Designing an antibody against the TnpV protein

The starting design is an antibody Fv, a pair of heavy-chain and light-chain variable domains, modelled against TnpV from Eubacteriales. The target sequence may be just one domain of that protein.

Target: MRLSYGYRPLRRDYLREYKPGLWMVLVNSGKLADHLKGIERMAEQRVDTLLPQLMKAAGVTEELKARDQMAWVGLVNYCWARADEIILADLVYA

Starting design: VH: QVQLQESGPGLVKPSETLSLTCTVSGGSIRNYYLSWIRQPPGKGLEWIGYINRHRIIYYNPSLKSRVTISVDTSKKQFSLKLSSVTAADTAVYYCARMVSASDDDVSDIWGQGTMVTVSS VL: QSALTQPASVSGSPGQSITISCTGTSSDGALDDDVSWYQQHPGKAPKFMIYDDSQKHSGVSNRFSGSKSGNTASLTISGLQAEDEADYYCSSYLSARREAFGGGTKLTVL

In silico complex, binder last:
């Protein structure tokens, strides 16, 4: 099974509920699937660039993991939530 | 050739912790999804959880309170711990290495599975 | 209770074609993401057959084909053979960032 960060269903639901004009254009032109896959690809590429930068800035290191694994996990999850929030605002819910 | 092998105790007592390790040989675990799936005898496949390339872990909500998945990149291993087990946790447990939806390469590789029985 | 519904069983005679369906069944489960199909013989790990709705994995017979229309994915097996007798599972990425397997379909070749 090919896995993802889950942005495609979020974009679809957003368009259908909050952008009904664009939704109808994409559905009627047969381009909805391509649009959703395009947004997913861009969102994942942006996360793959941004998340390591946030982790480095927050001090997520192998040294921290060895010293305090629970703090390391907490920081990793925090950085993910920040990256996810940015990508949702900038791409998925735009 | 990339191969995955599950290892761990085949018998676990109720209320104890089920602990399994998946060892990857002949390939890398970097930039892949690393997954745990189980199958109760005579029943269907059920996701337990997976780890993405940034070590973010996604758990099946029905198991989230009892499950921990971790990875040791240097040993090319990833692990499953399931606490407070009951007979309902009796299953064949599979590990798998999966690809991202955005990858061009398609490589979905499963271990052969290991039976874990929860019994007094 | 799978969010992806498959028939419990299907059957066919050697040489016939059969189709196994996979339908999204929960409020969070339209089949918006790509569907994969797995074949599982008794006592064996699942074998990856179809990805991206319709693409055959390397080494998979041309007798297997996948398709998707609306909220239903289909696996079609033509020219049924005895070795096709197995359990078949669909899988997909659901709304709310959840993965799911279908409940599985037992194919019997009569």
């Amino acid at each position: 099974m090919r896995l993802s960060y889950g942005y495609r269903p979020l974009r679809r639901d957003y368009l259908r509920e909050y952008k009904p004009g664009l939704w109808m254009v994409l559905v009627n032109s047969g381009k909805l699937a391509d649009h959703l896959k395009g947004i997913e690809r861009m969102a994942e590429q942006r996360v793959d660039t941004l998340l390591p930068q946030l982790m480095k800035a927050a001090g997520v290191t192998e040294e921290l993991k060895a010293r305090d694994q629970m703090a390391w996990v907490g920081l990793v999850n925090y950085c993910w939530a920040r990256a996810d929030e940015i990508i949702l605002a900038d791409l998925v819910y735009a | 050739q990339v191969q995955l092998q599950e290892s761990g105790p085949g018998l676990v007592k109720p209320s104890e912790t089920l602990s399994l390790t998946c060892t990857v040989s002949g390939g890398s675990i970097r930039n892949y999804y690393l997954s745990w799936i189980r199958q109760p005898p005579g029943k269907g496949l059920e996701w337990i959880g997976y780890i993405n390339r940034h070590r973010i872990i996604y758990y099946n909500p029905s198991l989230k309170s009892r499950v921990t998945i971790s990875v040791d990149t240097s040993k090319k291993q990833f692990s499953l711990k399931l606490s407070s087990v009951t007979a309902a946790d009796t299953a064949v447990y599979y590990c798998a290495r999966m690809v991202s939806a955005s990858d061009d390469d398609v490589s979905d590789i499963w271990g052969q599975g290991t039976m874990v029985t929860v019994s007094s | 209770q799978s969010a992806l519904t498959q028939p419990a069983s299907v059957s066919g005679s050697p040489g016939q074609s059969i189709t196994i369906s996979c339908t999204g069944t929960s409020s969070d489960g339209a089949l918006d993401d790509d569907v994969s199909w797995y074949q599982q013989h008794p006592g064996k790990a699942p074998k990856f057959m179809i990805y991206d709705d319709s693409q055959k994995h390397s080494g998979v017979s041309n007798r297997f084909s996948g398709s998707k229309s609306g909220n239903t994915a289909s696996l079609t097996i033509s020219g049924l053979q005895a070795e096709d007798e197995a359990d078949y599972y669909c899988s997909s990425y659901l709304s709310a960032r959840r993965e799911a397997f279908g409940g599985g379909t037992k194919l019997t070749v009569l």

Numbering runs sequentially along each chain rather than following an antibody scheme. However believable they look, all structures and binding effects here are computed, not measured.

The target's N-terminal loop, Met1 to Gly6, lies between the two antibody chains. Heavy-chain Val99 and Ala101 in CDR-H3 form backbone hydrogen bonds with the target's Leu3, which also rests against heavy-chain Tyr33, Trp47, Tyr50 and Met98. Acidic light-chain residues meet the target's Arg2, Arg8, Arg12 and Lys37, while CDR-H2 reaches the helical surface around its Asp48 and Trp80. Each variant is made from the parent, the best design so far, and compared with it.

What happens when light-chain aspartate 52 goes to glycine and serine 91 to glutamate?

Result: The variant ranks worse, and no reliable pose emerges. In the parent, Asp52 in CDR-L2 forms a salt bridge with the target's Arg2, and Ser91 grazes its Met1. Losing the bridge or crowding Met1 with a charge could each be responsible.

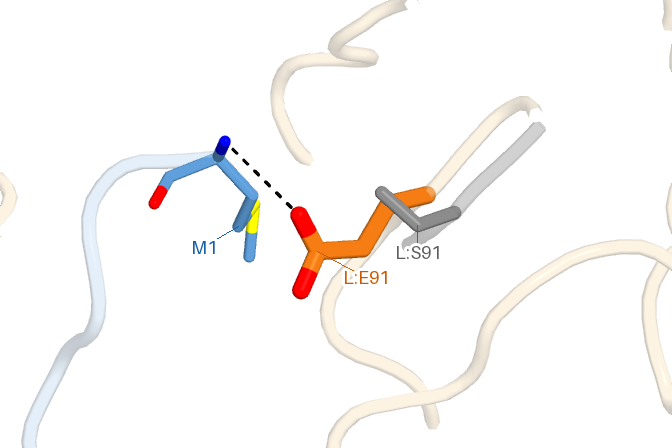
Light-chain serine 91 to glutamate beside the target's Met1, with the old side chain gray, the new one orange and target residues blue. Dashes in these pictures mark polar contacts in a single prediction; the description keeps to bonds found in a majority of the models.

What about heavy-chain alanine 101 to leucine?

Result: Predicted affinity is far lower. Ala101 hydrogen-bonds through its backbone to the target's Arg2 and Leu3, whereas the variant has no trustworthy pose. Leucine offers the same backbone groups, so its bulk probably disturbs this close approach.

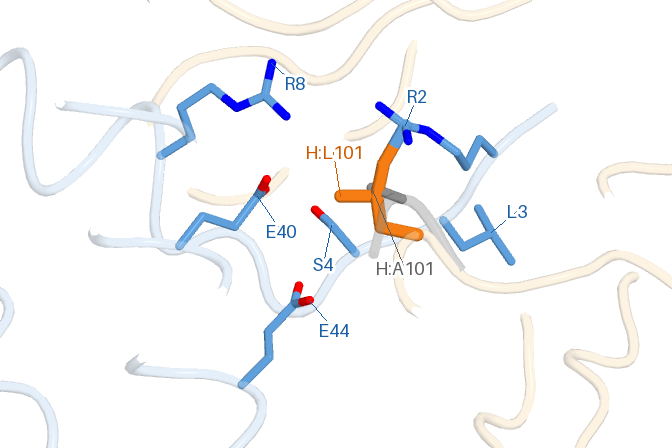
Heavy-chain alanine 101 to leucine among the target's Arg2, Leu3, Ser4 and Glu40.

How does light-chain serine 95 to tyrosine fare?

Result: It is predicted to diminish binding. Ser95 in CDR-L3 hydrogen-bonds to the target's Arg12, but tyrosine only brushes the target's Gly6. Heavy-chain Trp47 and Asn52 also lose packing against the N-terminal loop, suggesting that the ring shifts the fit.

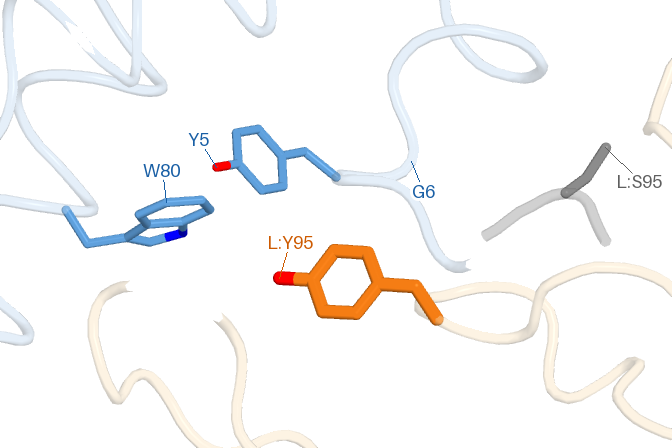
Light-chain serine 95 to tyrosine near the target's Tyr5, Gly6 and Trp80, with the old binder laid onto the new pose.

What does heavy-chain tyrosine 50 to glutamate do?

Result: The mutation is predicted to be very harmful. Tyr50 in CDR-H2 packs against the target's Leu3, and with glutamate the complex cannot be placed confidently. A carboxylate is presumably a poor replacement for a ring beside this greasy side chain.

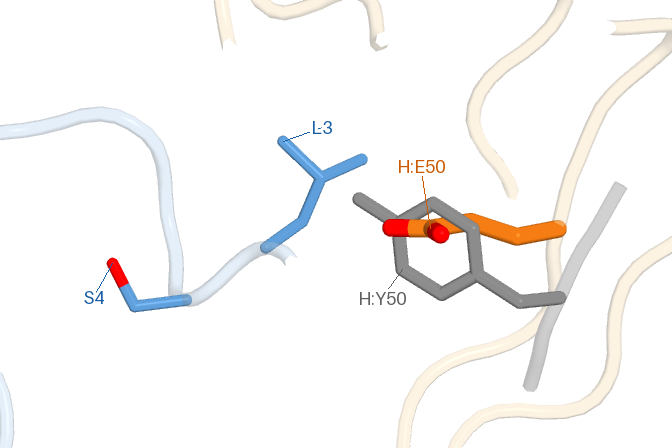
Heavy-chain tyrosine 50 to glutamate beside the target's Leu3 and Ser4.

How do heavy-chain serine 100 to glutamine and light-chain serine 92 to isoleucine compare with the parent?

Result: The pair ranks worse. Gln100 keeps serine's hydrogen bond to the target's Glu44 and also reaches its Tyr5, while Ile92 remains marginal. Light-chain Asp28 gains salt bridges, but heavy-chain Arg53 loses its bridge to the target's Asp48, and heavy-chain Trp47 leaves the target's Leu3. Those losses may outweigh the gains.

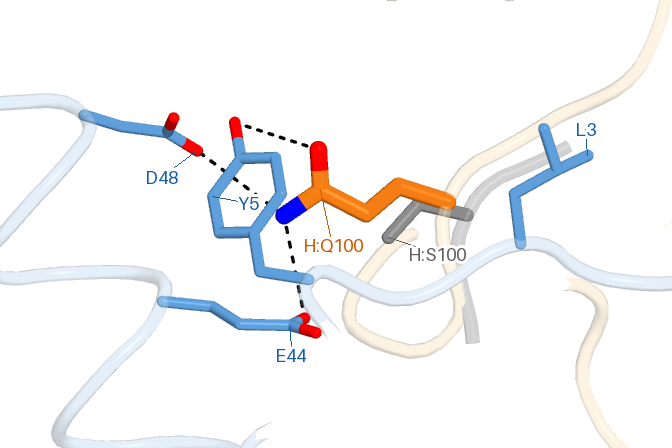
Heavy-chain serine 100 to glutamine among the target's Leu3, Tyr5, Glu44 and Asp48.

What follows from light-chain aspartate 32 to leucine?

Result: Predicted affinity is higher, and this variant becomes the parent. Position 32 in CDR-L1 trades a salt bridge with the target's Arg12 for a backbone hydrogen bond to it. Light-chain Asp34 switches from the target's Lys37 to its Arg2, light-chain Asp52 adds a bridge to the target's Arg8, and heavy-chain Asp104 finds the target's Arg41. Thinning a crowded run of aspartates may let the remaining charges pair more favorably.

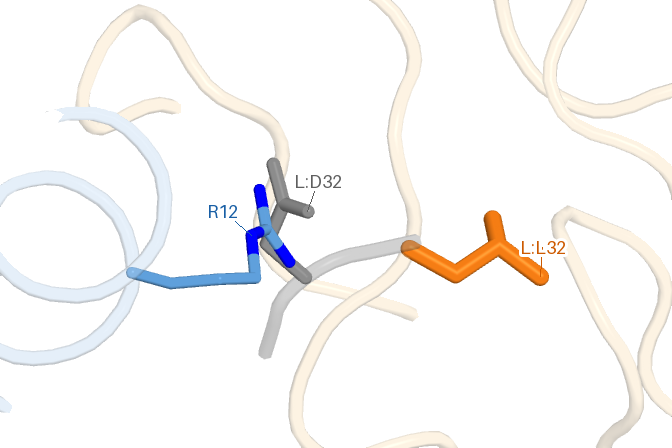
Light-chain aspartate 32 to leucine at the target's Arg12, with the old binder laid onto the new pose.

What if heavy-chain arginine 55 goes to glycine, isoleucine 56 to lysine and serine 102 to leucine?

Result: The combination is predicted to boost binding and is carried forward. Gly55 gives up arginine's packing on the target's Trp72 and salt bridge to its Glu62, but escapes a like charge at its Lys65. Ile56 lay against the target's Val76 and Trp80; lysine retains Trp80 and hydrogen-bonds to the target's Asn77. Leu102 exchanges serine's hydrogen bonds for packing on the target's Glu40, Arg41 and Glu44, whose carbon stems can support a nonpolar neighbor. The credit cannot be divided among these mutations.

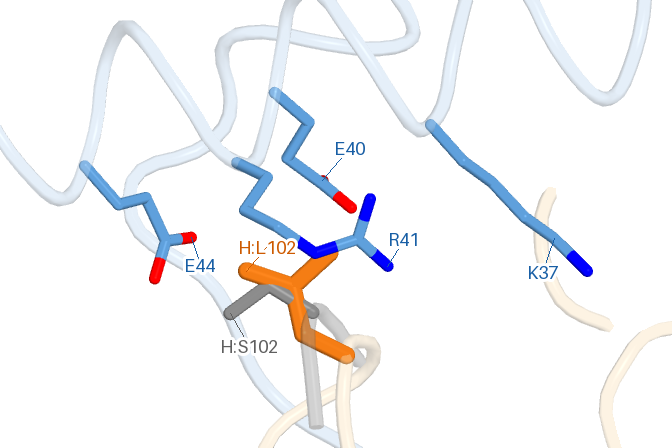
Heavy-chain serine 102 to leucine against the target's Lys37, Glu40, Arg41 and Glu44.

Where do heavy-chain tyrosine 33 to asparagine and valine 106 to proline leave the design?

Result: It ranks far worse. Tyr33 in CDR-H1 covers the target's Leu3 and Ser4; asparagine hydrogen-bonds to the Leu3 backbone but no longer packs on Ser4. Position 106 has no lasting contact either way, though proline could reshape CDR-H3, where Ala101 loses its bond to the target's Arg2.

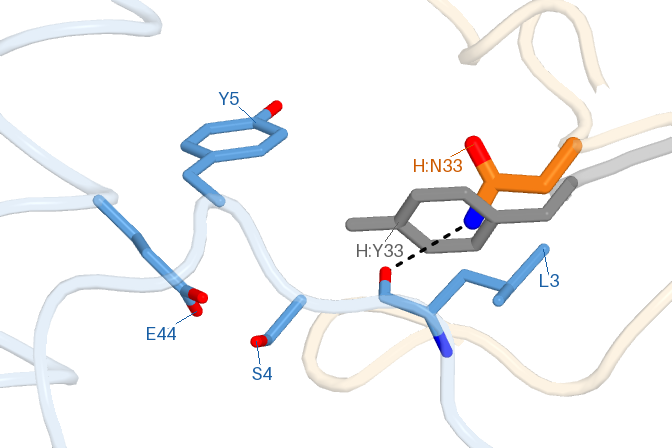
Heavy-chain tyrosine 33 to asparagine near the target's Leu3, Ser4, Tyr5 and Glu44.

How about heavy-chain asparagine 52 to histidine, valine 99 to asparagine and alanine 101 to leucine?

Result: Predicted affinity is much lower. Position 52 moves from the target's Trp80 to its Tyr5. The backbone bonds to the target's Leu3 survive, but Asn99 and Leu101 both let go of its Arg2. Leucine's new packing on the target's Ser4 and Glu40 apparently does not compensate.

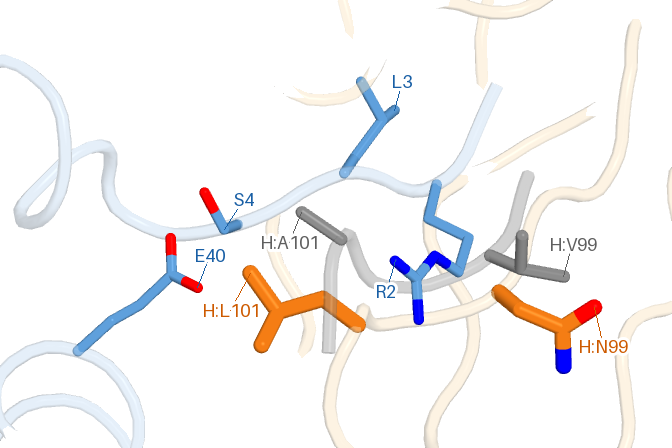
Heavy-chain alanine 101 to leucine and valine 99 to asparagine along the target's Arg2, Leu3, Ser4 and Glu40.

What comes of heavy-chain lysine 56 to serine with light-chain tyrosine 93 to asparagine and serine 95 to arginine?

Result: Together they are predicted to diminish binding sharply. Ser56 still meets the target's Trp80 but loses the bond to its Asn77. Tyr93 held the target's Leu3 and Ser4, and Ser95 in this parent bonds to the target's Asp13; their replacements merely skim its Pro9. Each loss may contribute.

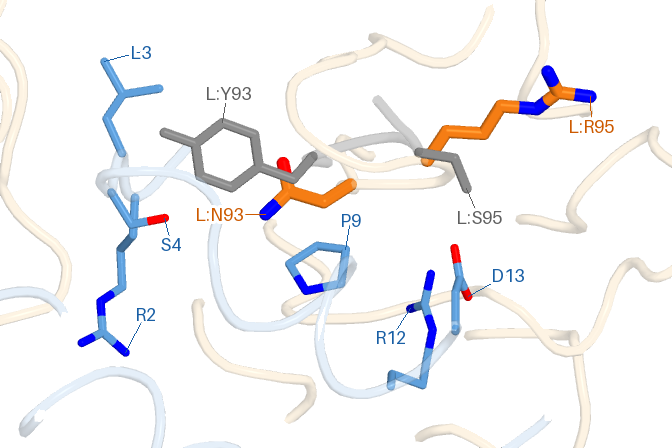
Light-chain tyrosine 93 to asparagine and serine 95 to arginine near the target's Leu3, Ser4, Pro9 and Asp13.

What is the effect of heavy-chain serine 100 to tryptophan?

Result: The variant ranks much worse. Serine now has only faint contacts, and tryptophan adds a hydrogen bond to the target's Glu44. However, heavy-chain Asp103 loses its backbone bond to the target's Arg2, so the large ring may displace CDR-H3.

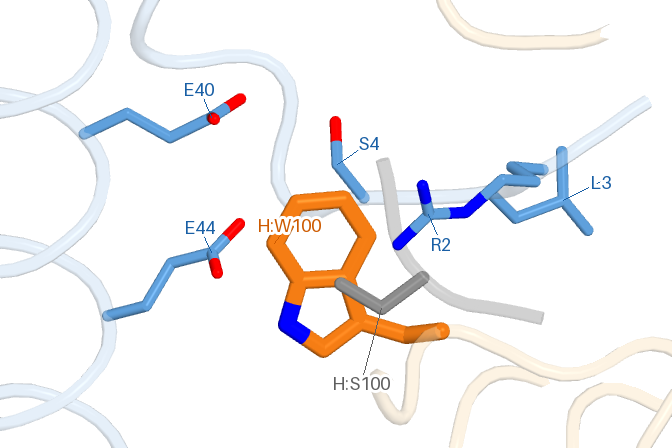
Heavy-chain serine 100 to tryptophan near the target's Arg2, Leu3, Ser4 and Glu44.

And heavy-chain tyrosine 33 to asparagine and lysine 56 to glycine, with light-chain arginine 97 to glutamate?

Result: The set is predicted to be strongly harmful and yields no dependable pose. Arg97 in CDR-L3 bonds to the target's Tyr5 backbone and forms a salt bridge with its Asp84, which glutamate would be expected to repel. The side chains of Tyr33 and Lys56 go too, so the cause is not isolated.

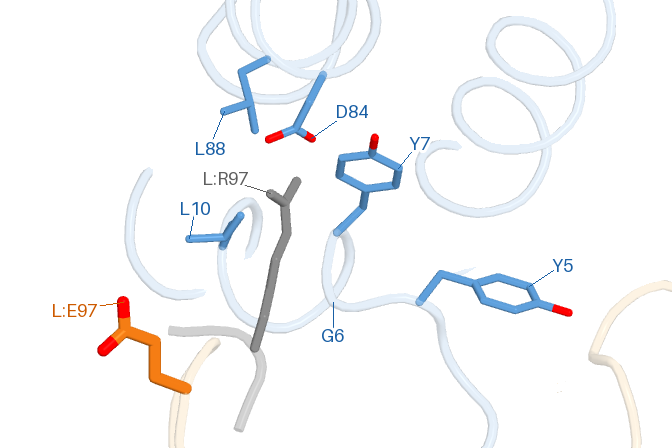
Light-chain arginine 97 to glutamate among the target's Tyr5, Gly6, Leu10 and Asp84.

What changes with heavy-chain arginine 53 to lysine and lysine 56 to glycine, plus light-chain glycine 29 to isoleucine?

Result: Predicted affinity is considerably lower. Arg53 engages the target's Tyr5, Glu44 and Asp48, and lysine keeps none of these bonds despite its matching charge, perhaps because it lacks arginine's broad hydrogen-bonding head. Gly56 forfeits the target's Asn77 bond and Trp80 packing. Position 29 stays out of steady contact.

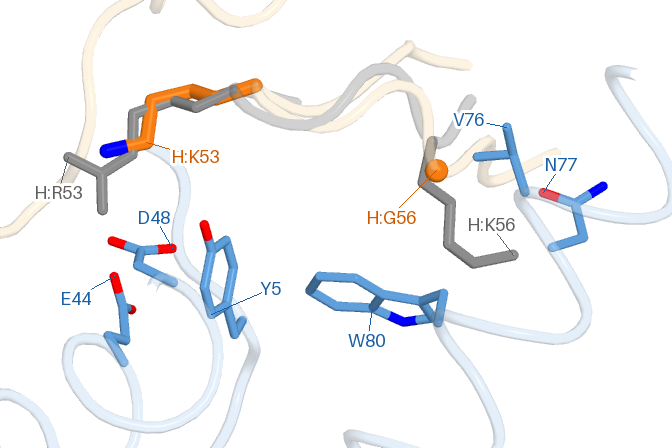
Heavy-chain arginine 53 to lysine and lysine 56 to glycine near the target's Tyr5, Glu44, Asp48, Asn77 and Trp80.

How does the design respond to heavy-chain serine 100 to tyrosine and light-chain serine 36 to alanine?

Result: It ranks worse. Tyr100 packs on the target's Ser4 and Tyr5 and bonds to its Glu44, while Ala36 loses serine's slight touch on the N-terminus. Heavy-chain Arg53 drops its bridge to the target's Glu44, and heavy-chain Val99 its packing on the target's Arg2. Again, a larger residue at 100 seems to gain at its neighbors' expense.

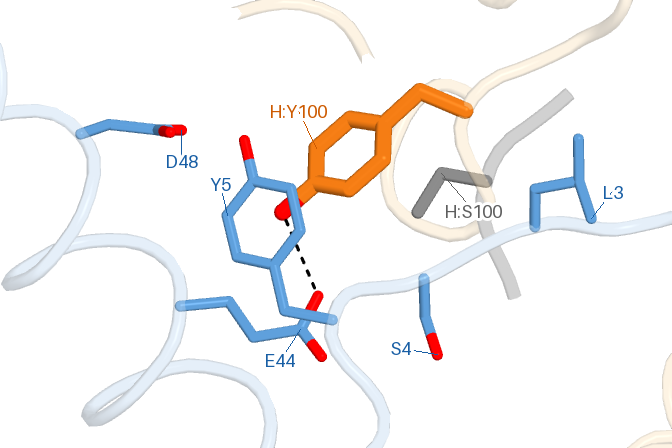
Heavy-chain serine 100 to tyrosine among the target's Ser4, Tyr5, Glu44 and Asp48.

What about heavy-chain methionine 98 to phenylalanine and valine 99 to tryptophan, with light-chain glutamate 99 to phenylalanine?

Result: These mutations are predicted to diminish binding greatly. Both heavy-chain rings add contact with the target's Met1, while light-chain Phe99 keeps Met1 but loses the target's Leu3. Heavy-chain Ala101 loses its backbone bonds to the target's Arg2 and Leu3, which suggests an overfilled site.

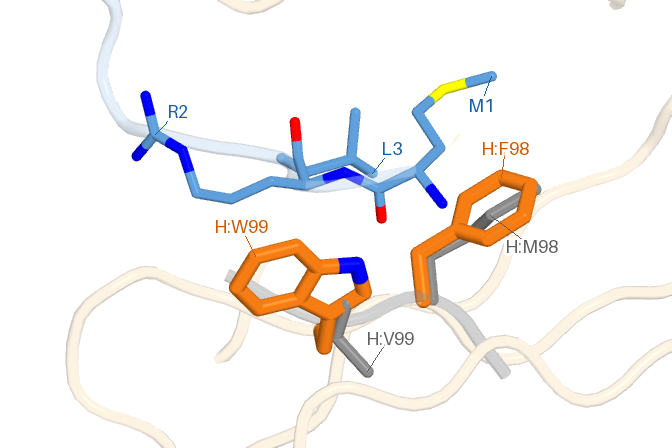
Heavy-chain valine 99 to tryptophan and methionine 98 to phenylalanine around the target's Met1, Arg2 and Leu3.

What do heavy-chain aspartate 103 to glutamate and light-chain tyrosine 93 to tryptophan bring?

Result: The pair is predicted to be helpful and becomes the parent. Glu103 preserves the backbone bond to the target's Arg2. Trp93 keeps tyrosine's packing on the target's Leu3 and Ser4, extends it to Met1, and bonds to the backbone of the target's Arg2 instead of Ser4. The broader ring is a plausible reason, although neither mutation is tested alone.

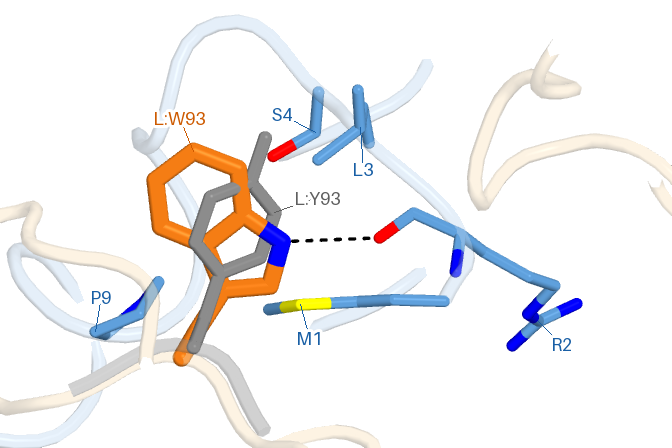
Light-chain tyrosine 93 to tryptophan against the target's Met1, Arg2, Leu3 and Ser4.

What happens with heavy-chain valine 99 to asparagine and alanine 101 to leucine, plus light-chain serine 95 to glutamate?

Result: The variant ranks far worse. Asn99 and Leu101 lose their backbone pairing with the target's Leu3 and their hold on its Arg2. Glu95 replaces a hydrogen bond to the target's Asp13 with a nearby like charge. Both the loosened loop and the repulsion probably matter.

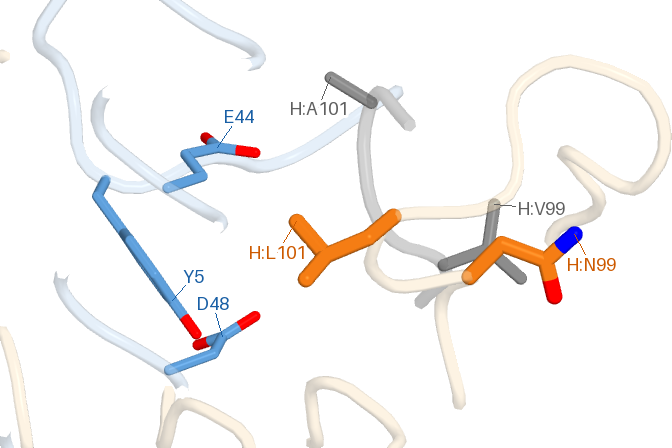
Heavy-chain alanine 101 to leucine and valine 99 to asparagine near the target's Tyr5, Glu44 and Asp48, with the old binder laid onto the new pose.

The best design overall carries heavy-chain Gly55, Lys56, Leu102 and Glu103 with light-chain Leu32 and Trp93. It ranks far better than the start, and its interface is predicted with confidence.

Final design: VH: QVQLQESGPGLVKPSETLSLTCTVSGGSIRNYYLSWIRQPPGKGLEWIGYINRHGKIYYNPSLKSRVTISVDTSKKQFSLKLSSVTAADTAVYYCARMVSALEDDVSDIWGQGTMVTVSS VL: QSALTQPASVSGSPGQSITISCTGTSSDGALLDDVSWYQQHPGKAPKFMIYDDSQKHSGVSNRFSGSKSGNTASLTISGLQAEDEADYYCSSWLSARREAFGGGTKLTVL

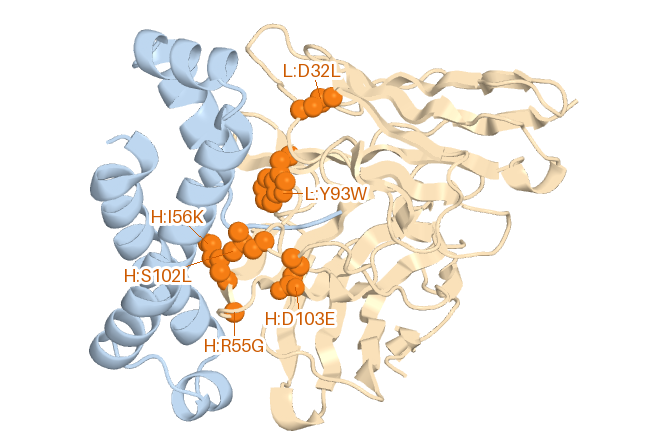
The final complex, with the target pale blue, the binder pale orange and side chains that differ from the start as orange spheres.

What does this target want from a binder? The predictions favor a close grip on its N-terminal loop, with heavy-chain Val99 and a small Ala101 pairing with the backbone of the target's Leu3. They favor aromatic side chains around that leucine, at heavy-chain 33 and 50 and light-chain 93, and small serines at heavy-chain 100 and light-chain 95.

Farther out, the preferred designs keep light-chain Asp33, Asp34 and Asp52 facing the target's Arg2, Arg8 and Lys37, with leucine at light-chain 32. Heavy-chain Arg53 meets the target's Asp48, and light-chain Arg97 its Asp84. Heavy-chain Lys56 reaches the target's Asn77 and Trp80, and heavy-chain Leu102 rests on the helix bearing Glu44, though both arrive together with Gly55.

The predictions argue against added bulk at heavy-chain 98 to 101, small or charged replacements for the aromatic residues, and acids facing the target's Asp13 or Asp84. A new contact is rarely favored when it comes at the cost of the hold on the target's N-terminal loop.